User: The target is an adhesin domain-containing protein from Emticicia, possibly a single domain of it: MKKLLTLLLLCVGWQITFSQNQMRFATPLKSTSRQAIVLIERNNINIQGYEGNEIRIEINEPIKPPKQADGLTRVTIKGFEDNTQLGINISQEDTTLLIRDICNCYNGTYTIYLPNKLNLTLYENYPQHGQRWAVKDMTGSFEASSEFGHIYLQNLTGNIKAYSRHGSVNAYLIQASSIYLSCLYGKVFLEVPATVKADLKIKVSEWNDVFTDFQLPVYENKQNILTAALNGGGMPIELKSEHGNIYLRKKK

The starting design is a 63-residue minibinder: MEINENEYKASGVVYLFLYGGISVEEFKRLVAENGLTNEDVADVARDYYGPSPYHRKVLEALK

Predicted structure:
């Protein structure tokens, strides 16, 4: 009698908890996966690299349909099923993990935990809203392209290429193999170790400034291009903004 | 890493003003509604658009 009552309470509790607490999703990474592509257009995104073999997604507030949606089923206009119950479709085909939004039903932040070995691409082409992408501790190659997003990178060790047309590109504690950061209408900020050995190329309009605490030798600079060797040269660093300032800072 | 929340909020409001066709009054309202100072907005205009007609247009609107 006590064992049967305990089992009933556990079953009821599990059902209630599950239906009220769907704010997390996890699935194993296929052993064949080599890259992740994140296509989320309207949300702030945190990506945390880690040593492991799961993909984890979290939201920071519940997704609530409008009251008039009671008893109705969402028909996805993007043609993909919500297989996470977080407004996200995850697919793993061949070598590619694809994470994409499938509705305009969530306005909060997505936090995505990825195996750090994956190559990572973030892309959005949403014309009217800025968002920020924060990416930490990935060891694969990284590429990002955004129309209006603000890109914040920390502790990346692969090849890095990041672009924002109308936003800022900011990179901190970078020990990468190559660094290419660019904007059209935005600022570029890079923080690297004081001891970095790099071949630096900076392009900025004649109306904008480059600020740095590195001692840069001044080359004859035509067409708004500055080149320099940091600590004897080495890995390529390219920083570019057509209309904004560029900031290069030593990490103490 | 330091994420400047006011920077990306200010850039959005500046974009709406320069390209989205909102009035000076609506621009000022959005600046206040997002908890932004005039300095936050002016810094973004300087850092993103340089000394340009777009930068000057933003500065005039903040007066």
């Amino acid at each position: 009698m006590k064992k049967l009552l305990t089992l009933l309470l556990l079953c009821v509790g599990w059902q209630i908890t599950f239906s009220q607490n769907q704010m997390r999703f996890a699935t194993p990474l296929k052993s064949t996966s080599r890259q992740a592509i994140v296509l989320i257009e309207r949300n702030n995104i945190n990506i945390q690299g880690y040593e492991g073999n799961e993909i984890r997604i979290e939201i920071n507030e519940p997704i609530k349909p409008p009251k008039q949606a009671d008893g109705l089923t969402r028909v996805t206009i993007k043609g993909f099923e919500d297989n996470t119950q977080l407004g996200i479709n995850i697919s793993q085909e061949d070598t590619t993990l694809l994470i994409r939004d499938i509705c305009n039903c969530y306005n909060g932040t997505y936090t995505i935990y990825l195996p750090n070995k994956l190559n990572l691409t973030l892309y959005e082409n949403y014309p009217q809203h800025g968002q920020r992408w924060a990416v930490k501790d990935m060891t694969g190659s990284f590429e990002a392209s955004s129309e209006f997003g603000h890109i914040y990178l920390q502790n990346l060790t692969g090849n890095i290429k990041a672009y924002s047309r109308h936003g800022s590109v900011n990179a901190y504690l970078i020990q990468a193999s190559s660094i290419y950061l660019s904007c059209l209408y935005g600022k570029v900020f890079l923080e690297v170790p004081a001891t970095v050995k790099a071949d630096l190329k900076i392009k900025v309009s004649e109306w904008n400034d480059v600020f740095t605490d590195f001692q840069l030798p001044v080359y004859e600079n035509k067409q708004n291009i500055l080149t320099a060797a940091l600590n004897g040269g080495g890995m390529p660093i390219e920083l570019k903004s057509e209309h904004g300032n560029i900031y290069l800072r030593k990490k103490k | 890493m330091e994420i400047n929340e006011n920077e990306y909020k200010a850039s959005g409001v500046v974009y709406l003003f320069l390209y989205g066709g909102i009035s000076v009054e609506e621009f000022k309202r959005l600046v206040a509604e997002n908890g932004l100072t005039n300095e936050d907005v002016a810094d973004v205009a300087r850092d993103y658009y340089g000394p340009s007609p777009y930068h000057r247009k933003v500065l005039e609107a903040l007066k």

How does it sit on the target?

Expert: The predictions give this helical binder no reliable placement. All structures and binding effects discussed here are computed, and none is an experimental measurement.

User: What does the binder substitution E7R do in the first round?

Expert: It is expected to reduce affinity, so the start remains the working design. The charge reverses in helix 1, but neither version docks reliably, so contacts offer no explanation.

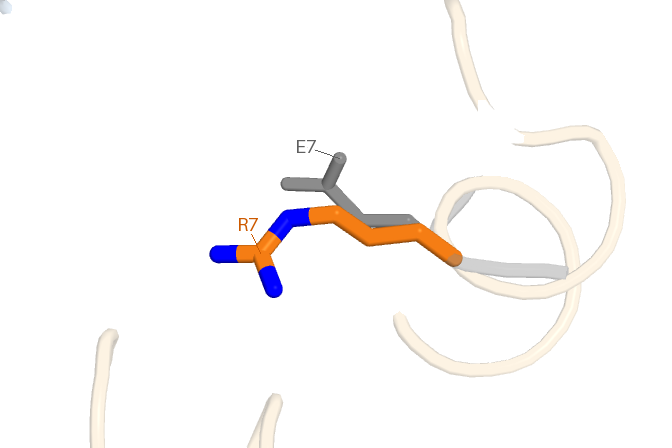
E7R, with no target residue near enough to draw; close-ups show old side chains gray, new ones orange and target residues blue. The close-ups each come from a single predicted structure, whose polar contacts are dashed; the text counts only contacts that most of the models share.

User: And E2K, in the opening loop?

Expert: Predicted affinity rises, and E2K is kept. The binder now takes a defined position, though K2 only grazes target Y152 and Y172, which hardly explains the gain.

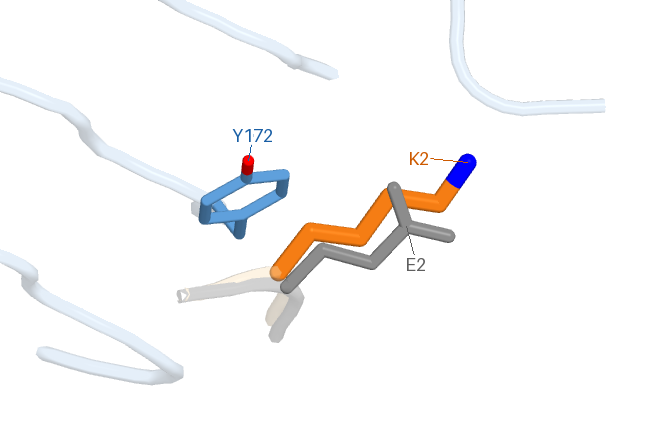
E2K beside target Y172.

User: What about E7I?

Expert: Predicted affinity falls sharply. In the working design, E7 forms a salt bridge with target K187. Isoleucine cannot, which may be why the placement becomes uncertain.

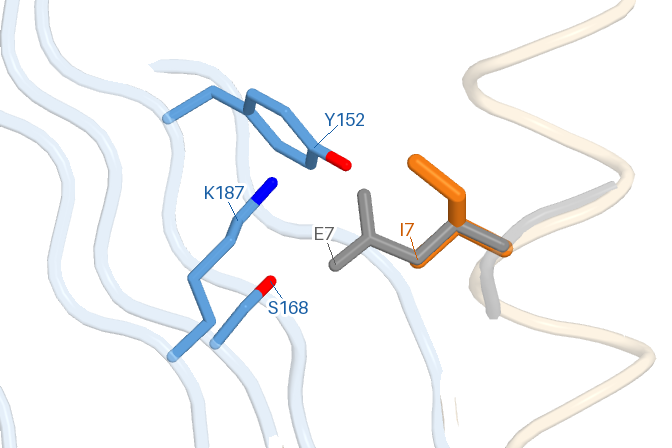
E7I with target Y152, S168 and K187.

User: E7A together with Y48S?

Expert: The pair is computed to be strongly unfavorable, and reliable docking is lost. Besides E7's charge, it removes a helix 3 tyrosine that hydrogen-bonds to target H150 and rests against H150, G167, G186 and K187. Either loss could be responsible.

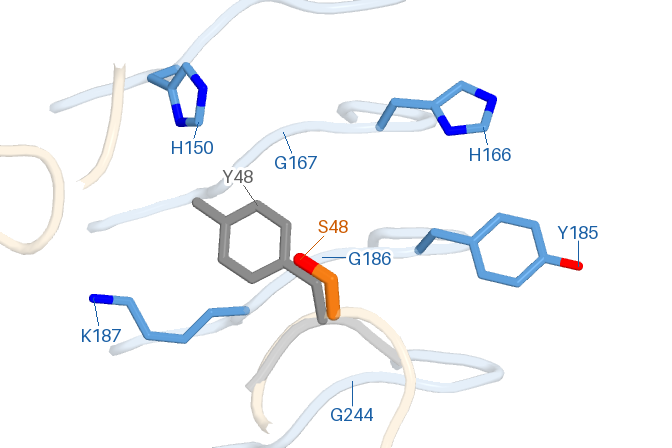
Y48S near target H150, G167, G186 and K187.

User: E7G alone?

Expert: It is predicted to bind far more weakly, with no settled position. Glycine gives up the bridge to target K187 and may also loosen the helix. E7 stays.

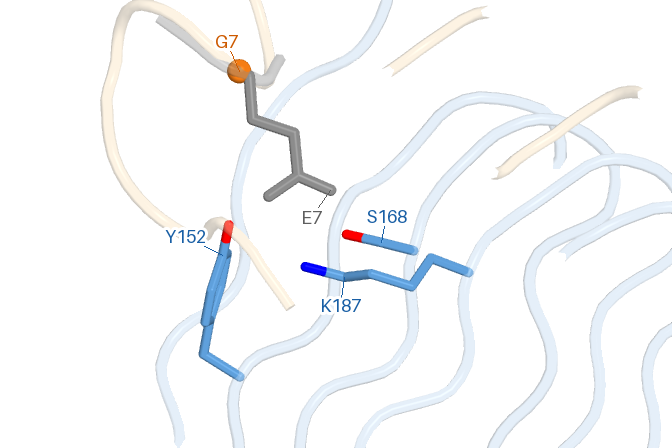
E7G with target Y152, S168 and K187.

User: How do S11D and Y54F fare together?

Expert: They are predicted to destabilize the complex greatly, leaving its geometry uncertain, and are dropped. S11 in helix 1 hydrogen-bonds to target H150, while Y54 in helix 4 only brushes target Y185. That makes S11D the likelier cause, though it is not isolated.

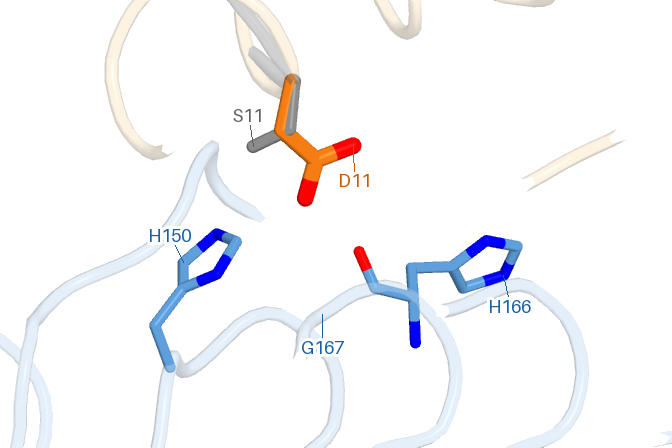
S11D with target H150, H166 and G167.

User: What happens with P51R, in the loop after helix 3?

Expert: It is expected to enhance affinity and joins the working design. Proline simply lies against target W207. R51 makes a backbone-to-backbone hydrogen bond there, bonds to the backbone of target E206 and N208, and forms a salt bridge with D209. Its reach, charge and backbone NH plausibly all suit this patch.

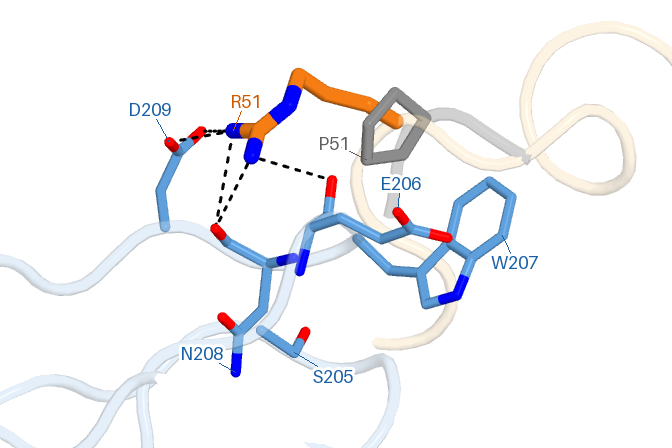
P51R beside target E206, W207, N208 and D209.

User: And I3N?

Expert: Predicted affinity falls steeply, so I3 stays. This loop residue nestles against target R132 and Y152. Polar asparagine probably covers that surface poorly, and the variant has no dependable placement.

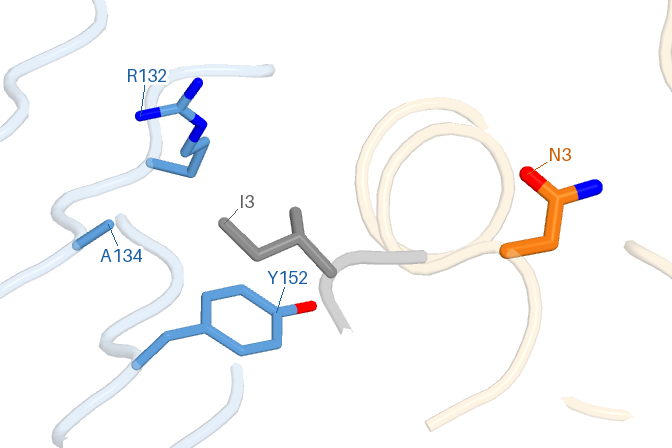
I3N with target R132, A134 and Y152.

User: Next door, N4S?

Expert: It is computed to be unfavorable and is not kept. N4 scarcely meets target Y152, so its contacts do not explain why docking becomes uncertain with serine.

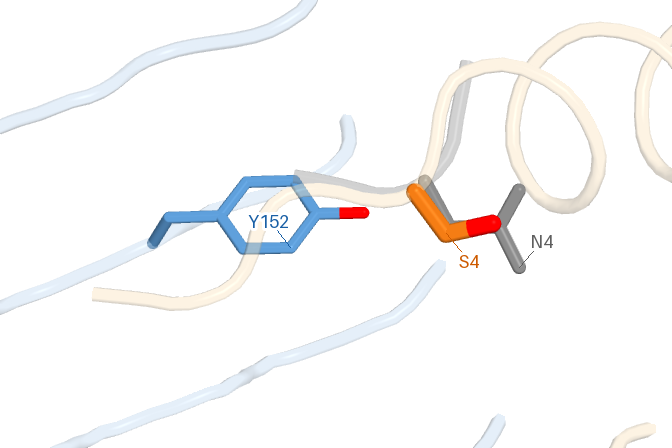
N4S near target Y152.

User: What does Y54R do?

Expert: The variant is predicted to bind more tightly and becomes the working design. Y54 has no persistent contact at this stage, whereas R54 lies against target Y185. Arginine pairs well with aromatic rings, which may outweigh a lost hydrogen bond from binder Y8 to target N44.

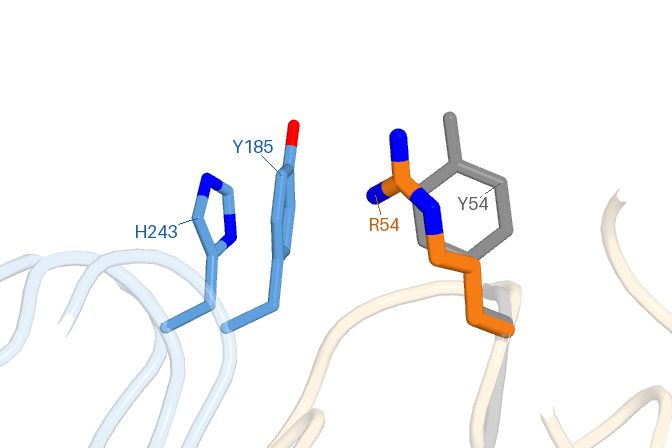
Y54R with target Y185 and H243.

User: How about G50T?

Expert: It is expected to reduce affinity greatly, so G50 stays. Threonine keeps glycine's backbone bond with target H243 and adds bonds to the backbone of W207 and H243, while binder E7 and Y8 also gain hydrogen bonds. However, binder R51 and S52 lose contacts with target W207, and binder Y15 leaves target H166. A branched side chain may distort this loop at a cost the new bonds cannot repay.

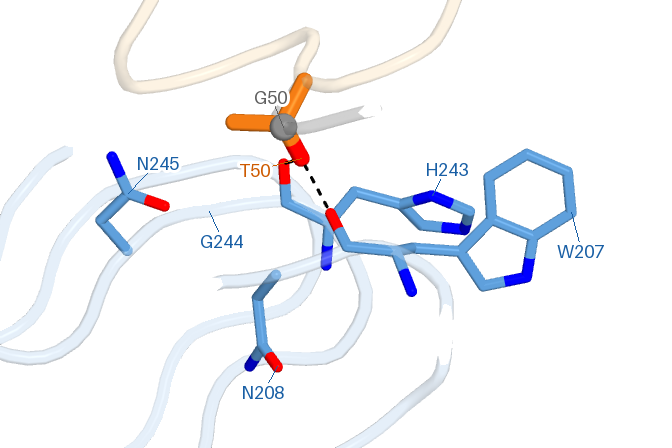
G50T near target W207, H243 and G244.

User: And K2E combined with R46Y?

Expert: Together they are predicted to stabilize the complex, and both carry forward. In helix 3, R46 only skims target N245 and Y247; Y46 hydrogen-bonds to target D209, lies against F211 and N245, and bonds to N245 through its backbone. The restored E2 replaces lysine's glancing contacts with a backbone bond to target Y172. Bonds from binder M1 to target Q154 and binder R51 to target N208 disappear. This round cannot apportion the credit.

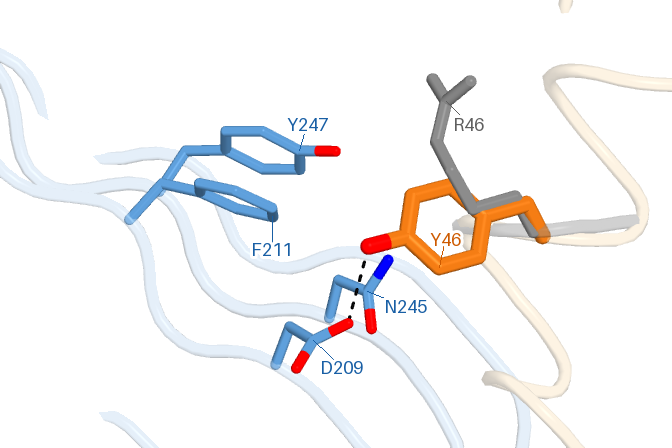
R46Y with target D209, F211, N245 and Y247.

User: What about Y48M?

Expert: Predicted affinity is essentially unchanged, and Y48 is retained. Methionine loses the bond to target H150 and most of the ring's packing, but touches target G186 and makes backbone bonds with G186 and G244. These and new hydrogen bonds from binder M1 and E7 may compensate, although binder D47 loses one to target N245.

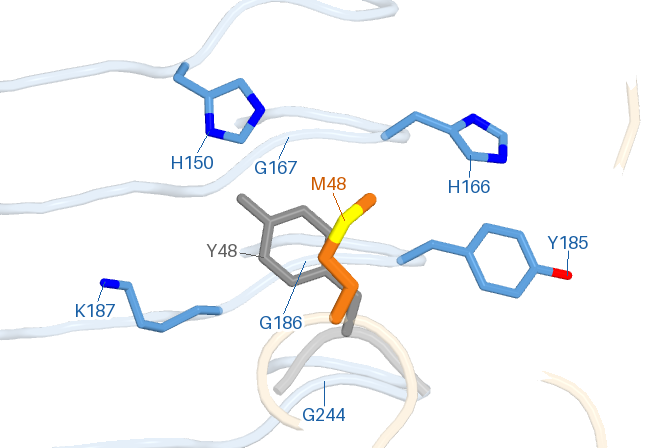
Y48M near target H150, G186 and G244.

User: And I3F?

Expert: It is computed to be highly unfavorable and is discarded. Phenylalanine touches the same target residues, R132 and Y152. Yet binder M1 leaves target K136, and binder Y8 trades packing against target R132 for a bond to the G130 backbone, suggesting that the larger ring displaces its neighbors.

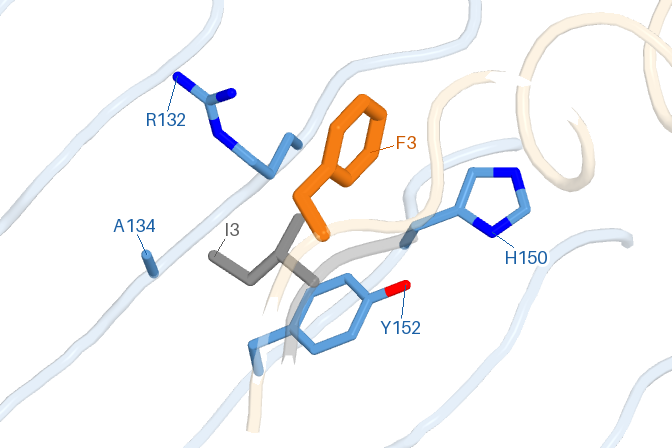
I3F with target R132, A134, H150 and Y152.

User: What if position 46 alone reverts, with Y46R?

Expert: Predicted affinity falls, so Y46 stays. Arginine again makes only faint contact, giving up the bond to target D209 and the packing against F211 and N245, though binder R51 regains its bond to target N208. This isolates a contribution from the tyrosine.

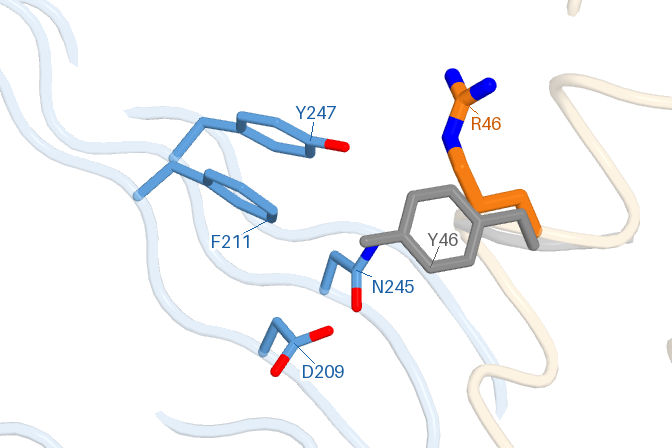
Y46R with target D209, F211, N245 and Y247.

User: How does D47L fare, also in helix 3?

Expert: It is predicted to destabilize the complex severely and is left out. Leucine still lies against target K187 and Y247, but aspartate's hydrogen bonds with N245 and Y247 give way to a backbone bond to Y247. Binder G50 also loses its bond to target H243. New contacts from binder Y15, Y19 and Y48 apparently cannot replace that polar network.

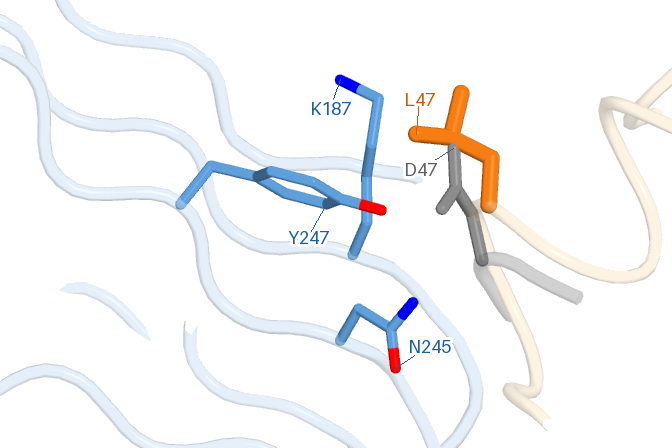
D47L with target K187, N245 and Y247.

User: E7Y with R54I?

Expert: This variant is predicted to bind much more weakly, and neither substitution is kept. Y7 rests against target H150 and K187 without the salt bridge, I54 loses hold of target Y185, and binder Y48 loses some packing. The two effects cannot be separated.

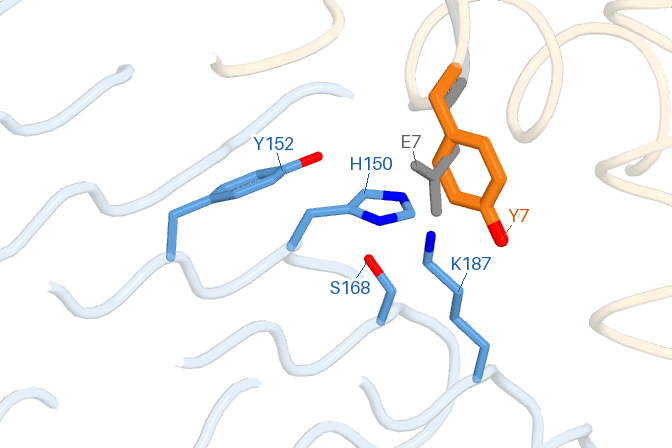
E7Y with target H150, Y152, S168 and K187.

User: And Y8E, in helix 1?

Expert: Predicted affinity rises greatly, and Y8E is kept. Y8 lies against target G130, R132 and H150. E8 forms a salt bridge with R132, hydrogen-bonds to target Y152 and fits against H150 and Y152. Binder E5 now pairs with R132 too, and binder M1 regains its bond to target Q154. The target's arginine seems to prefer acidic partners to a bulky ring.

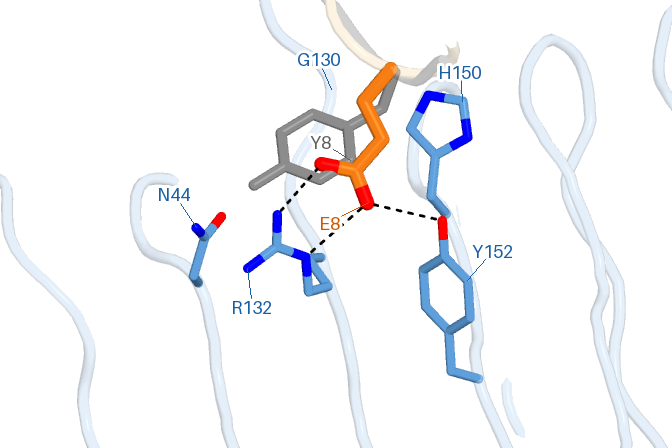
Y8E near target G130, R132, H150 and Y152.

User: Which design is best overall, and what does this target want?

Expert: The best carries Y8E, R46Y, P51R and Y54R, and is predicted to bind far more tightly than the start: MEINENEEKASGVVYLFLYGGISVEEFKRLVAENGLTNEDVADVAYDYYGRSPRHRKVLEALK

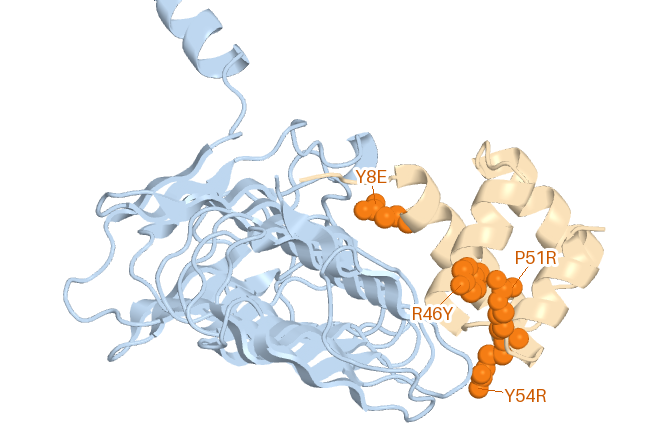
The final complex, with the target pale blue, the binder pale orange and side chains that differ from the start as orange spheres.

The predictions favor an acidic helix 1, with E5 and E8 facing target R132 and E7 facing target K187. Nearby, they favor a compact hydrophobic I3 against target R132 and Y152, and probably a small S11 hydrogen-bonding to target H150.

Farther along the binder, they favor Y46 beside target D209, a hydrogen-bonding D47 at target N245 and Y247, glycine at 50, R51 by the target's W207 loop and R54 against target Y185. Position 48 accepts tyrosine or methionine.

They disfavor replacing E7, putting asparagine or phenylalanine at 3, serine at 4, leucine at 47 or threonine at 50. Added contacts seem to help little when they disturb those their neighbors already make.